Mutating a nanobody against a nucleoside triphosphate pyrophosphatase

The target is a nucleoside triphosphate pyrophosphatase from unclassified Candidatus Dependentiae.

Target sequence: MENILYLGSKSQARRQLLKDAQIKFVLVGQDADESLCDLCETLCETVSKIALYKMEHVVLPDGHHEGEICFVLTADTLTQNRDGSLSGKPTDRAHAISMIKSARAGAVVGTAFCLDKKIFRAGKWTLERRIEKYVDASYELDIQDEWIDIYLEKSFGSVASGAVAIEGYGEQFLKTINGSHSAIVGLPMFELRVAMQEFGFFKF

Starting nanobody, numbered sequentially rather than by an antibody scheme: QVQLVESGGGLVQPGRSLRLSCAASGYTISKAFLAWYRQAPGKQRELVASISGTGITFYADSVKGRFTISRDNGKNTVYLQMNSLKPEDTAVYYCNVAGKKYWGQGTQVTVSS

The predicted pose of the binder on its target:
């Protein structure tokens, strides 16, 4: 019987990362109101708090039997600008263009995930184990003015934190990277695989 | 209470070096965003150097190659090493922590012959 991974994220980039890694998942909703999170701390603290807050608000389907195991994944990604301010997704096209121009000088992306192993007991899911990880990377994304419209059309840039979407079409604008490529995309896949293996998710 | 206390400023001749220090209390800097800004008389305050919680640095073009930002987590202190000082570097230098949230009172640097 295959292990079930529930993904509490609607991010296209995160879904594609899991699909490319051939990790099956089921999308689930989460009712997190992220405006209730305290966002005045470090990049690491902020994305870690939001990922955990999302986990606390995931809506899971009922288990089928006593002792059933499931795995739940939530995540959050923010960009830290060179002046220290944090950026999420663009609010509109003008905002996305501003972020793209700023990214020419370099920026940091931080992604945190929360992974829960849960067991179904007495009619509810109970937490057995939790792993939280934070991973970041720095990058220079050099998208010249004449390329901006094409980039936004062909990539996930308009819905990605800091307008940075290096996967696929965006790869050709990535001047430098230091750190985790997949963390910039939306999930640190190496650290996630290690965590999932630690939970016994993979069958060999 | 978060307090940032800058020190190490002063009057120096062009070409000399200074090391600014900013000691933090009430806030742990180990993974924080840290920055130095400066403000010359009659001018707007400008970012001089920054270092992210993971060690990624940025320098204004006017100071690249001459200034180095660093941190000492054991002393809860951020530094700005300023080499090859020029008269244009004359300003009040401000320590900033947590992305413009916390500011020191400033320390004067004057570069004059």
């Amino acid at each position: 019987m295959e292990n079930i991974l529930y993904l509490g994220s609607k991010s296209q980039a995160r879904r594609q990362l899991l699909k490319d890694a051939q990790i099956k998942f089921v999308l689930v909703g989460q009712d997190a109101d992220e405006s209730l999170c305290d966002l005045c701390e470090t990049l690491c603290e902020t994305v870690s708090k939001i990922a955990l807050y999302k986990m606390e608000h995931v809506v899971l389907p009922d288990g089928h039997h006593e002792g059933e195991i499931c795995f739940v994944l939530t995540a959050d990604t923010l960009t830290q600008n060179r002046d220290g301010s944090l950026s999420g997704k663009p609010t509109d096209r003008a905002h996305a263009i501003s972020m793209i121009k700023s990214a020419r000088a370099g920026a940091v992306v931080g992604t945190a995930f929360c992974l829960d192993k849960k067991i179904f007991r007495a009619g509810k899911w109970t937490l057995e184990r939790r792993i939280e990880k934070y991973v970041d990377a720095s990058y220079e994304l050099d998208i010249q003015d004449e390329w901006i419209d094409i980039y936004l059309e062909k990539s996930f840039g308009s819905v990605a934190s800091g307008a940075v979407a290096i996967e696929g079409y965006g790869e050709q604008f990535l001047k430098t990277i230091n750190g985790s490529h997949s963390a910039i995309v939306g999930l640190p896949m190496f650290e996630l695989r290690v965590a999932m293996q630690e939970f016994g998710f993979f069958k060999f | 209470q978060v307090q940032l206390v800058e020190s190490g400023g002063g009057l120096v001749q062009p070409g000399r070096s200074l090391r600014l220090s900013c000691a933090a209390s009430g806030y742990t800097i180990s993974k924080a965003f840290l920055a130095w800004y400066r403000q010359a008389p009659g001018k707007q305050r400008e970012l001089v150097a920054s270092i992210s919680g993971t060690g990624i640095t940025f320098y204004a073009d006017s100071v690249k190659g001459r200034f180095t930002i660093s941190r000492d987590n054991g002393k809860n202190t951020v530094y700005l090493q300023m080499n090859s000082l020029k008269p244009e570097d004359t300003a009040v230098y401000y320590c900033n922590v947590a992305g413009k949230k916390y500011w020191g009172q400033g320390t004067q640097v004057t570069v004059s012959s």

All structures and binding changes here are computed, not measured.

The starting nanobody is the template, meaning the best design so far. In it, Ser52 (CDR2) grazes target Gln80 and Val108, and Lys100 (CDR3) forms a salt bridge with target Asp83. Does Ser52Pro/Lys100Gly compromise, match or improve binding?

Prediction: It compromises binding. No reliable pose emerges. Glycine cannot keep the salt bridge and proline may distort CDR2, so either could be responsible.

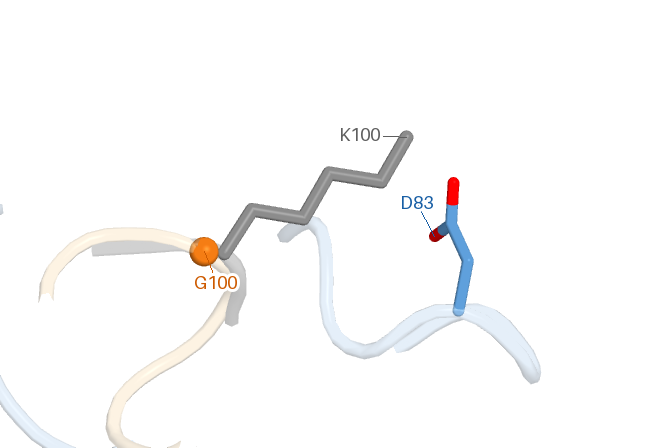
Lys100Gly near target Asp83, overlaid on the earlier pose, with the old side chain gray, the new orange and target residues blue. Throughout, dashed lines are the polar contacts of just the one model drawn; the text counts only contacts that most of the models share.

Binder Ser52 lies by target Gln80 and Val108, while Phe58 (CDR2) rests against target Arg82. Is Ser52Val/Phe58Gln a stronger, weaker or equal binder?

Prediction: Weaker binder. Its placement is uncertain. Arginine often stacks on aromatic rings, so losing the ring may matter, though valine could also crowd its site.

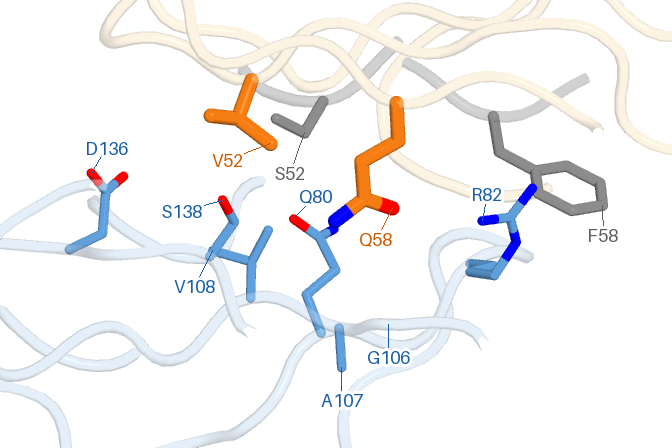
Ser52Val/Phe58Gln near target Gln80, Arg82 and Val108.

Binder Phe58 and Lys100 meet the target's neighboring Arg82 and Asp83. Is Phe58Leu/Lys100His affinity-enhancing, affinity-reducing or neutral?

Prediction: Affinity-reducing. The model cannot dock it convincingly. Leucine lacks a flat face for the arginine, and mostly uncharged histidine is probably a poor partner for the aspartate.

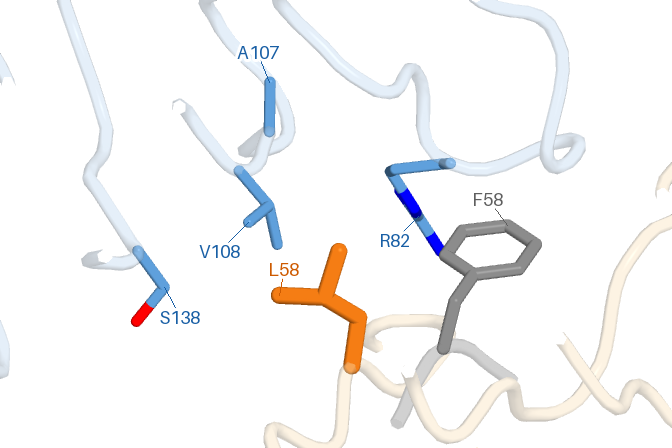
Phe58Leu near target Arg82.

Binder Ala32 (CDR1) brushes target Thr42, and Ser50 (CDR2) hydrogen-bonds to the backbone of target Arg82. How would you characterize the binding of Ala32Gly/Ser50Gly?

Prediction: Impaired binding. No trustworthy complex results. The serine hydroxyl is gone, and the glycines may loosen both loops.

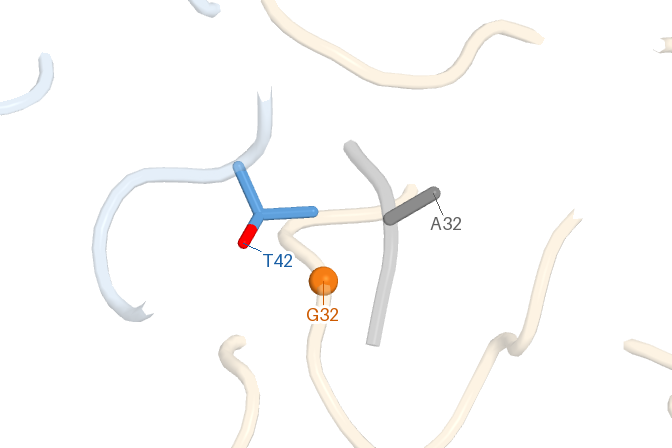
Ala32Gly near target Thr42.

Binder Thr54 (CDR2) lies against target Asp136, while Gly99 (CDR3) skims target Asp83 and Gly84. What outcome is expected for Thr54His/Gly99Ser?

Prediction: Probably improved binding. His54 hydrogen-bonds to Asp136 and also contacts target Val108 and Ser138. Ser99 nestles against Gly84 and bonds to its backbone, while binder Ile56 trades target Val108 for Gly106. Both mutations add polar contacts, so both may contribute. This mutant becomes the template.

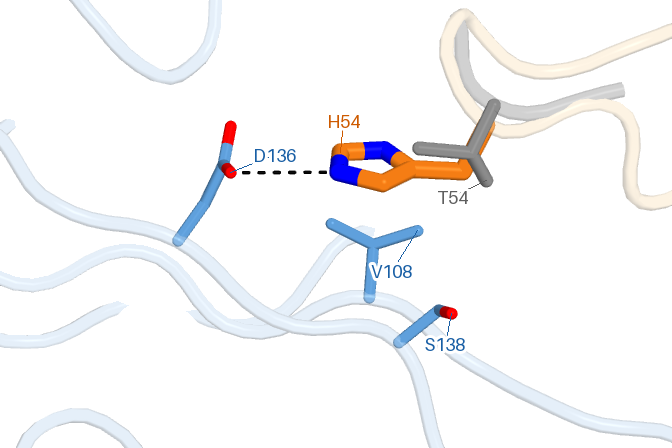
Thr54His near target Val108, Asp136 and Ser138, with the old binder overlaid on the new pose.

Binder Phe33 (CDR1) covers target Gln80, Arg82, Asp83 and Gly84, and Ser50 bonds to that Arg82's backbone. Does Phe33Asn/Ser50Arg compromise, match or improve binding?

Prediction: It compromises binding severely. No dependable pose is found. Asparagine offers much less surface than the ring, and a bulky positive arginine may clash with or repel Arg82.

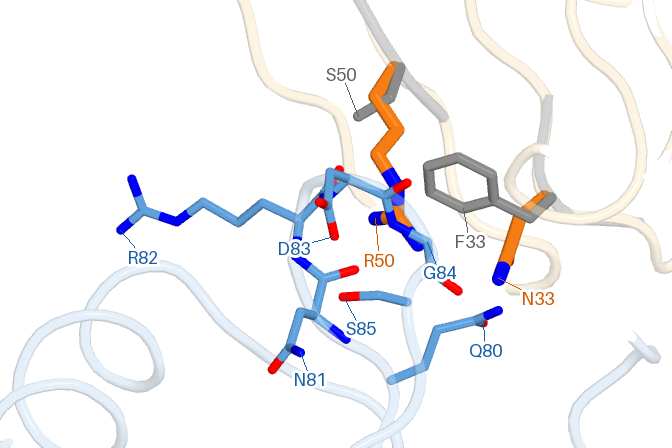
Phe33Asn/Ser50Arg near target residues Gln80 to Ser85, overlaid on the earlier pose.

The template keeps Phe33 and Ser50 against the target loop around Arg82. Is Phe33Tyr/Ser50Asn a stronger, weaker or equal binder?

Prediction: Much weaker binder. Although a ring remains, the docking is unreliable. The added hydroxyl or the larger residue at 50 may not fit.

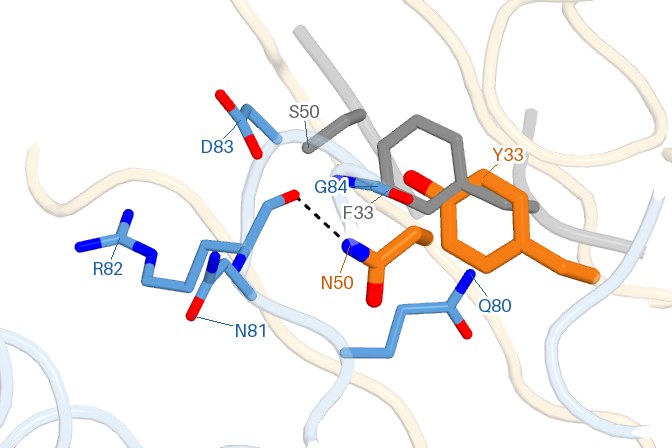
Phe33Tyr/Ser50Asn near target residues Gln80 to Gly84.

Binder Phe58 leans on target Arg82, and Ala98 (CDR3) has only glancing contact with target Thr42. Is Phe58Trp/Ala98Asn affinity-enhancing, affinity-reducing or neutral?

Prediction: Affinity-enhancing. Trp58 stays on Arg82, Asn98 still only grazes Thr42, and binder Ser99 gains a hydrogen bond to the backbone of target Asp83. The broader ring plausibly suits arginine, but neither mutation is tested alone. Both enter the template.

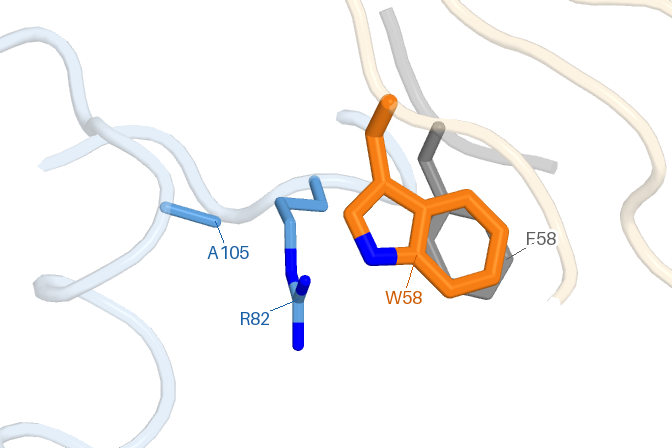
Phe58Trp near target Arg82 and Ala105.

Binder Phe33 spans the target's Arg82 loop, and Ser99 hydrogen-bonds to the backbone of target Asp83, Gly84 and Ser85. How would you characterize the binding of Phe33His/Ser99Tyr?

Prediction: Essentially unchanged binding. His33 retains most of the packing and bonds to the Arg82 and Gly84 backbone, while Tyr99 replaces serine's hydrogen bonds with packing. Gains and losses may cancel. The template stays.

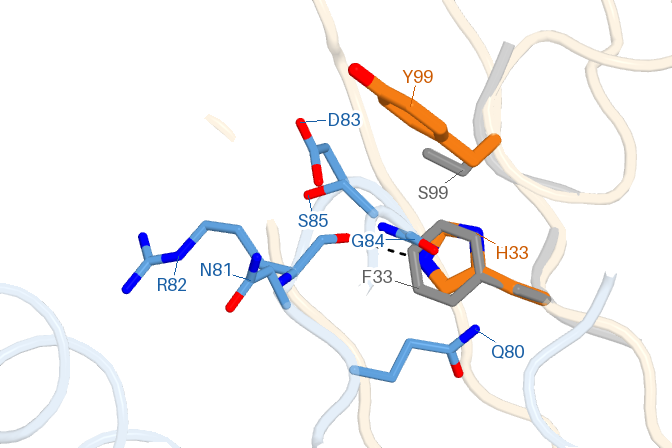
Phe33His/Ser99Tyr near target residues Gln80 to Ser85.

Binder Phe33 sits on the Arg82 loop, while His54 contacts target Val108 and Ser138 and bonds to Asp136. What outcome is expected for Phe33Tyr/His54Gly?

Prediction: Probably diminished binding. Gly54 scarcely reaches Asp136, so losing histidine is a likely cost. Tyr33 bonds to the Arg82 backbone, but binder Ser50 no longer does. Since a pose survives with tyrosine here, Asn50 becomes the likelier problem in Phe33Tyr/Ser50Asn, though the templates differ.

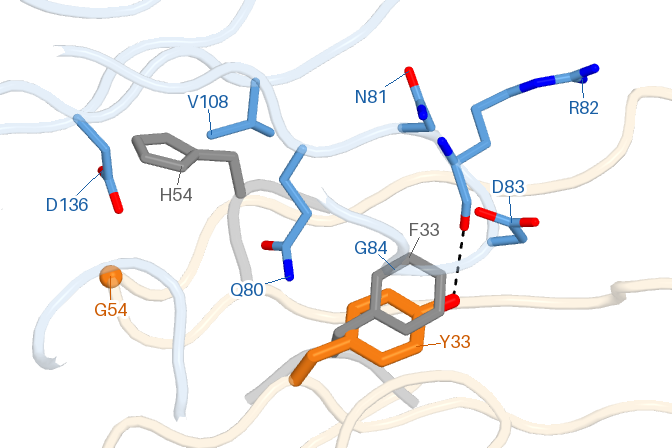
Phe33Tyr/His54Gly near target Arg82, Val108 and Asp136.

Binder Ser99 bonds along the target backbone from Asp83 to Ser85. Does Ser99Glu compromise, match or improve binding?

Prediction: It compromises binding. Glu99 still touches target Gly84 and finds a hydrogen bond to target Gln80, but the backbone bonds disappear. Its negative charge may also sit badly near Asp83.

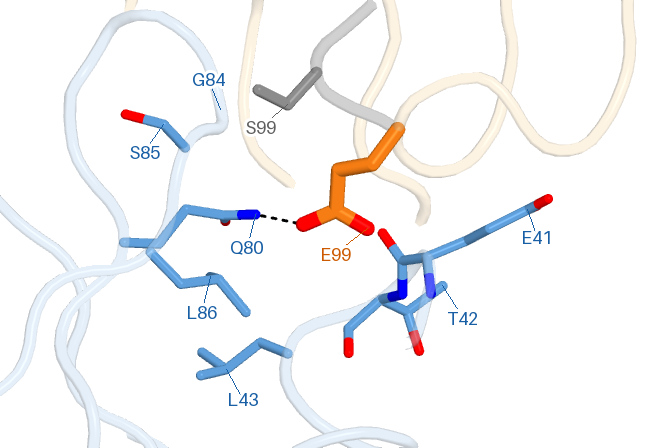
Ser99Glu near target Gln80, Gly84 and Ser85.

Binder Ile56 (CDR2) lies against target Gly106, Ala107 and Ser138. Is Ile56Lys a stronger, weaker or equal binder?

Prediction: Much stronger binder. Lys56 runs along target Val108 and Ser138 and forms a salt bridge with target Glu140. Binder His54 gains hydrogen bonds to Ser138, and framework Leu47 gains contact with target Arg82. Lysine probably succeeds by preserving packing while reaching a charge isoleucine cannot use. It joins the template.

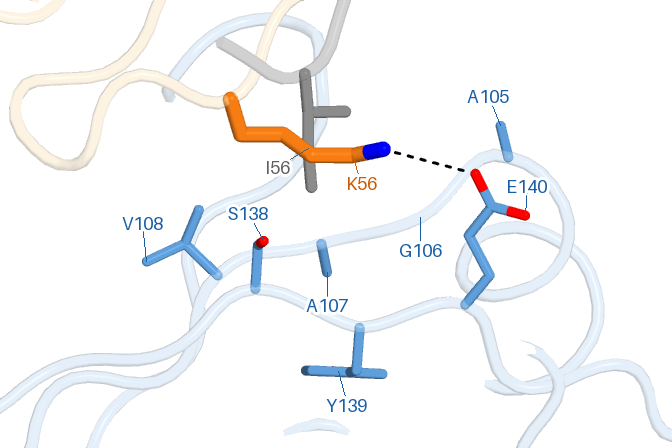
Ile56Lys near target Val108, Ser138 and Glu140.

Binder Phe33 still contacts target Gln80, Arg82, Asp83 and Gly84. Is Phe33Leu affinity-enhancing, affinity-reducing or neutral?

Prediction: Strongly affinity-reducing. This mutation alone leaves no credible pose. Since histidine and tyrosine can each maintain one, the site seems to need a flat ring more than hydrophobicity.

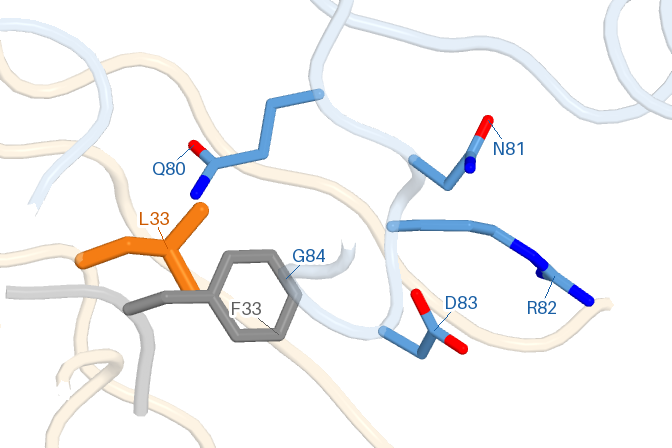
Phe33Leu near target residues Gln80 to Gly84.

Binder Asn98 now touches target Glu41 and bonds to its backbone, while Ser99 bonds to the backbone of target Asp83 and Ser85. How would you characterize the binding of Asn98Arg/Ser99Tyr?

Prediction: Greatly impaired binding. The model settles on no clear arrangement. Tyr99 was tolerated alongside His33, so Arg98 may be too bulky despite the nearby glutamate, or the two large residues may not fit together.

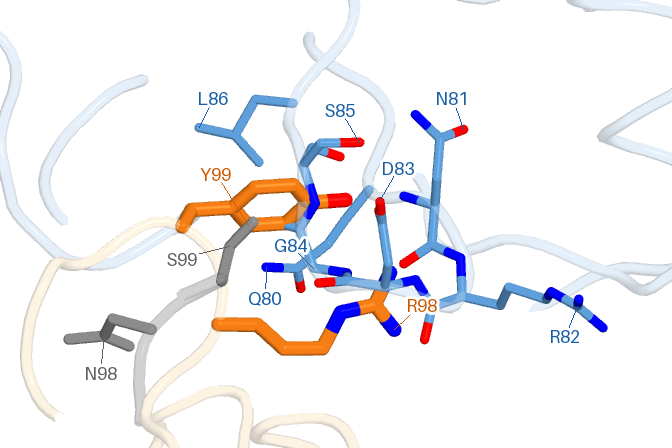
Asn98Arg/Ser99Tyr near target residues Gln80 to Leu86, overlaid on the earlier pose.

Binder Tyr27 (CDR1) presses against target Glu41 and hydrogen-bonds to it. What outcome is expected for Tyr27Val?

Prediction: Probably unchanged binding. Val27 hardly reaches Glu41, and the lost contacts do not explain why this costs so little. Binder Asn98, Lys101 and Tyr102 also engage Glu41 in the template, perhaps making Tyr27 dispensable. The template stays.

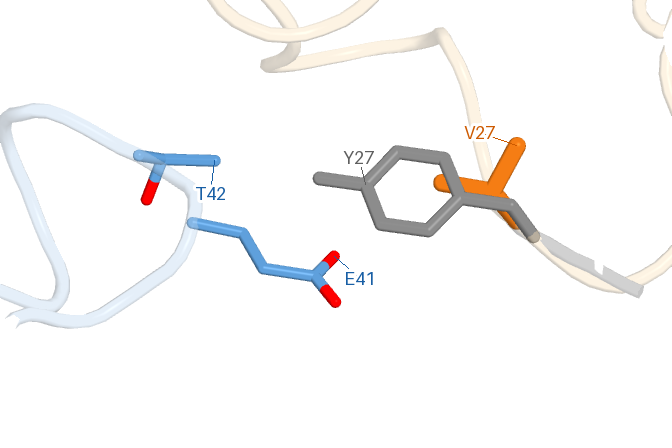
Tyr27Val near target Glu41 and Thr42.

The best design overall is Thr54His/Ile56Lys/Phe58Trp/Ala98Asn/Gly99Ser, with a confidently modelled interface and far better predicted binding than the start.

Final sequence: QVQLVESGGGLVQPGRSLRLSCAASGYTISKAFLAWYRQAPGKQRELVASISGHGKTWYADSVKGRFTISRDNGKNTVYLQMNSLKPEDTAVYYCNVNSKKYWGQGTQVTVSS

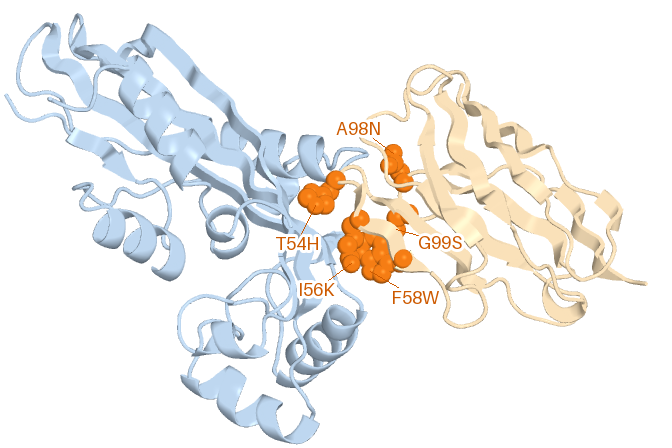
The final complex, with the target pale blue, the binder pale orange and the mutated side chains as orange spheres.

The predictions favor a binder that grips the target from Gln80 to Ser85 with a flat ring at 33 and small hydrogen-bonding serines at 50 and 99. They favor tryptophan at 58, which in the final model covers target Arg82 and bonds to the backbone of target Ala105 and Gly106. Along the target strand bearing Asp136, Ser138 and Glu140, they favor histidine at 54 and, most clearly, lysine at 56. Binder Asn98 suits the backbone of target Glu41, while position 27 appears tolerant.

The predictions argue directly against leucine at 33 and glutamate at 99. Less certainly, because these mutations come in pairs, they argue against replacing Ser50, Ser52 or Lys100, removing the ring at 58, and placing glycine at 32 or 54 or arginine at 98.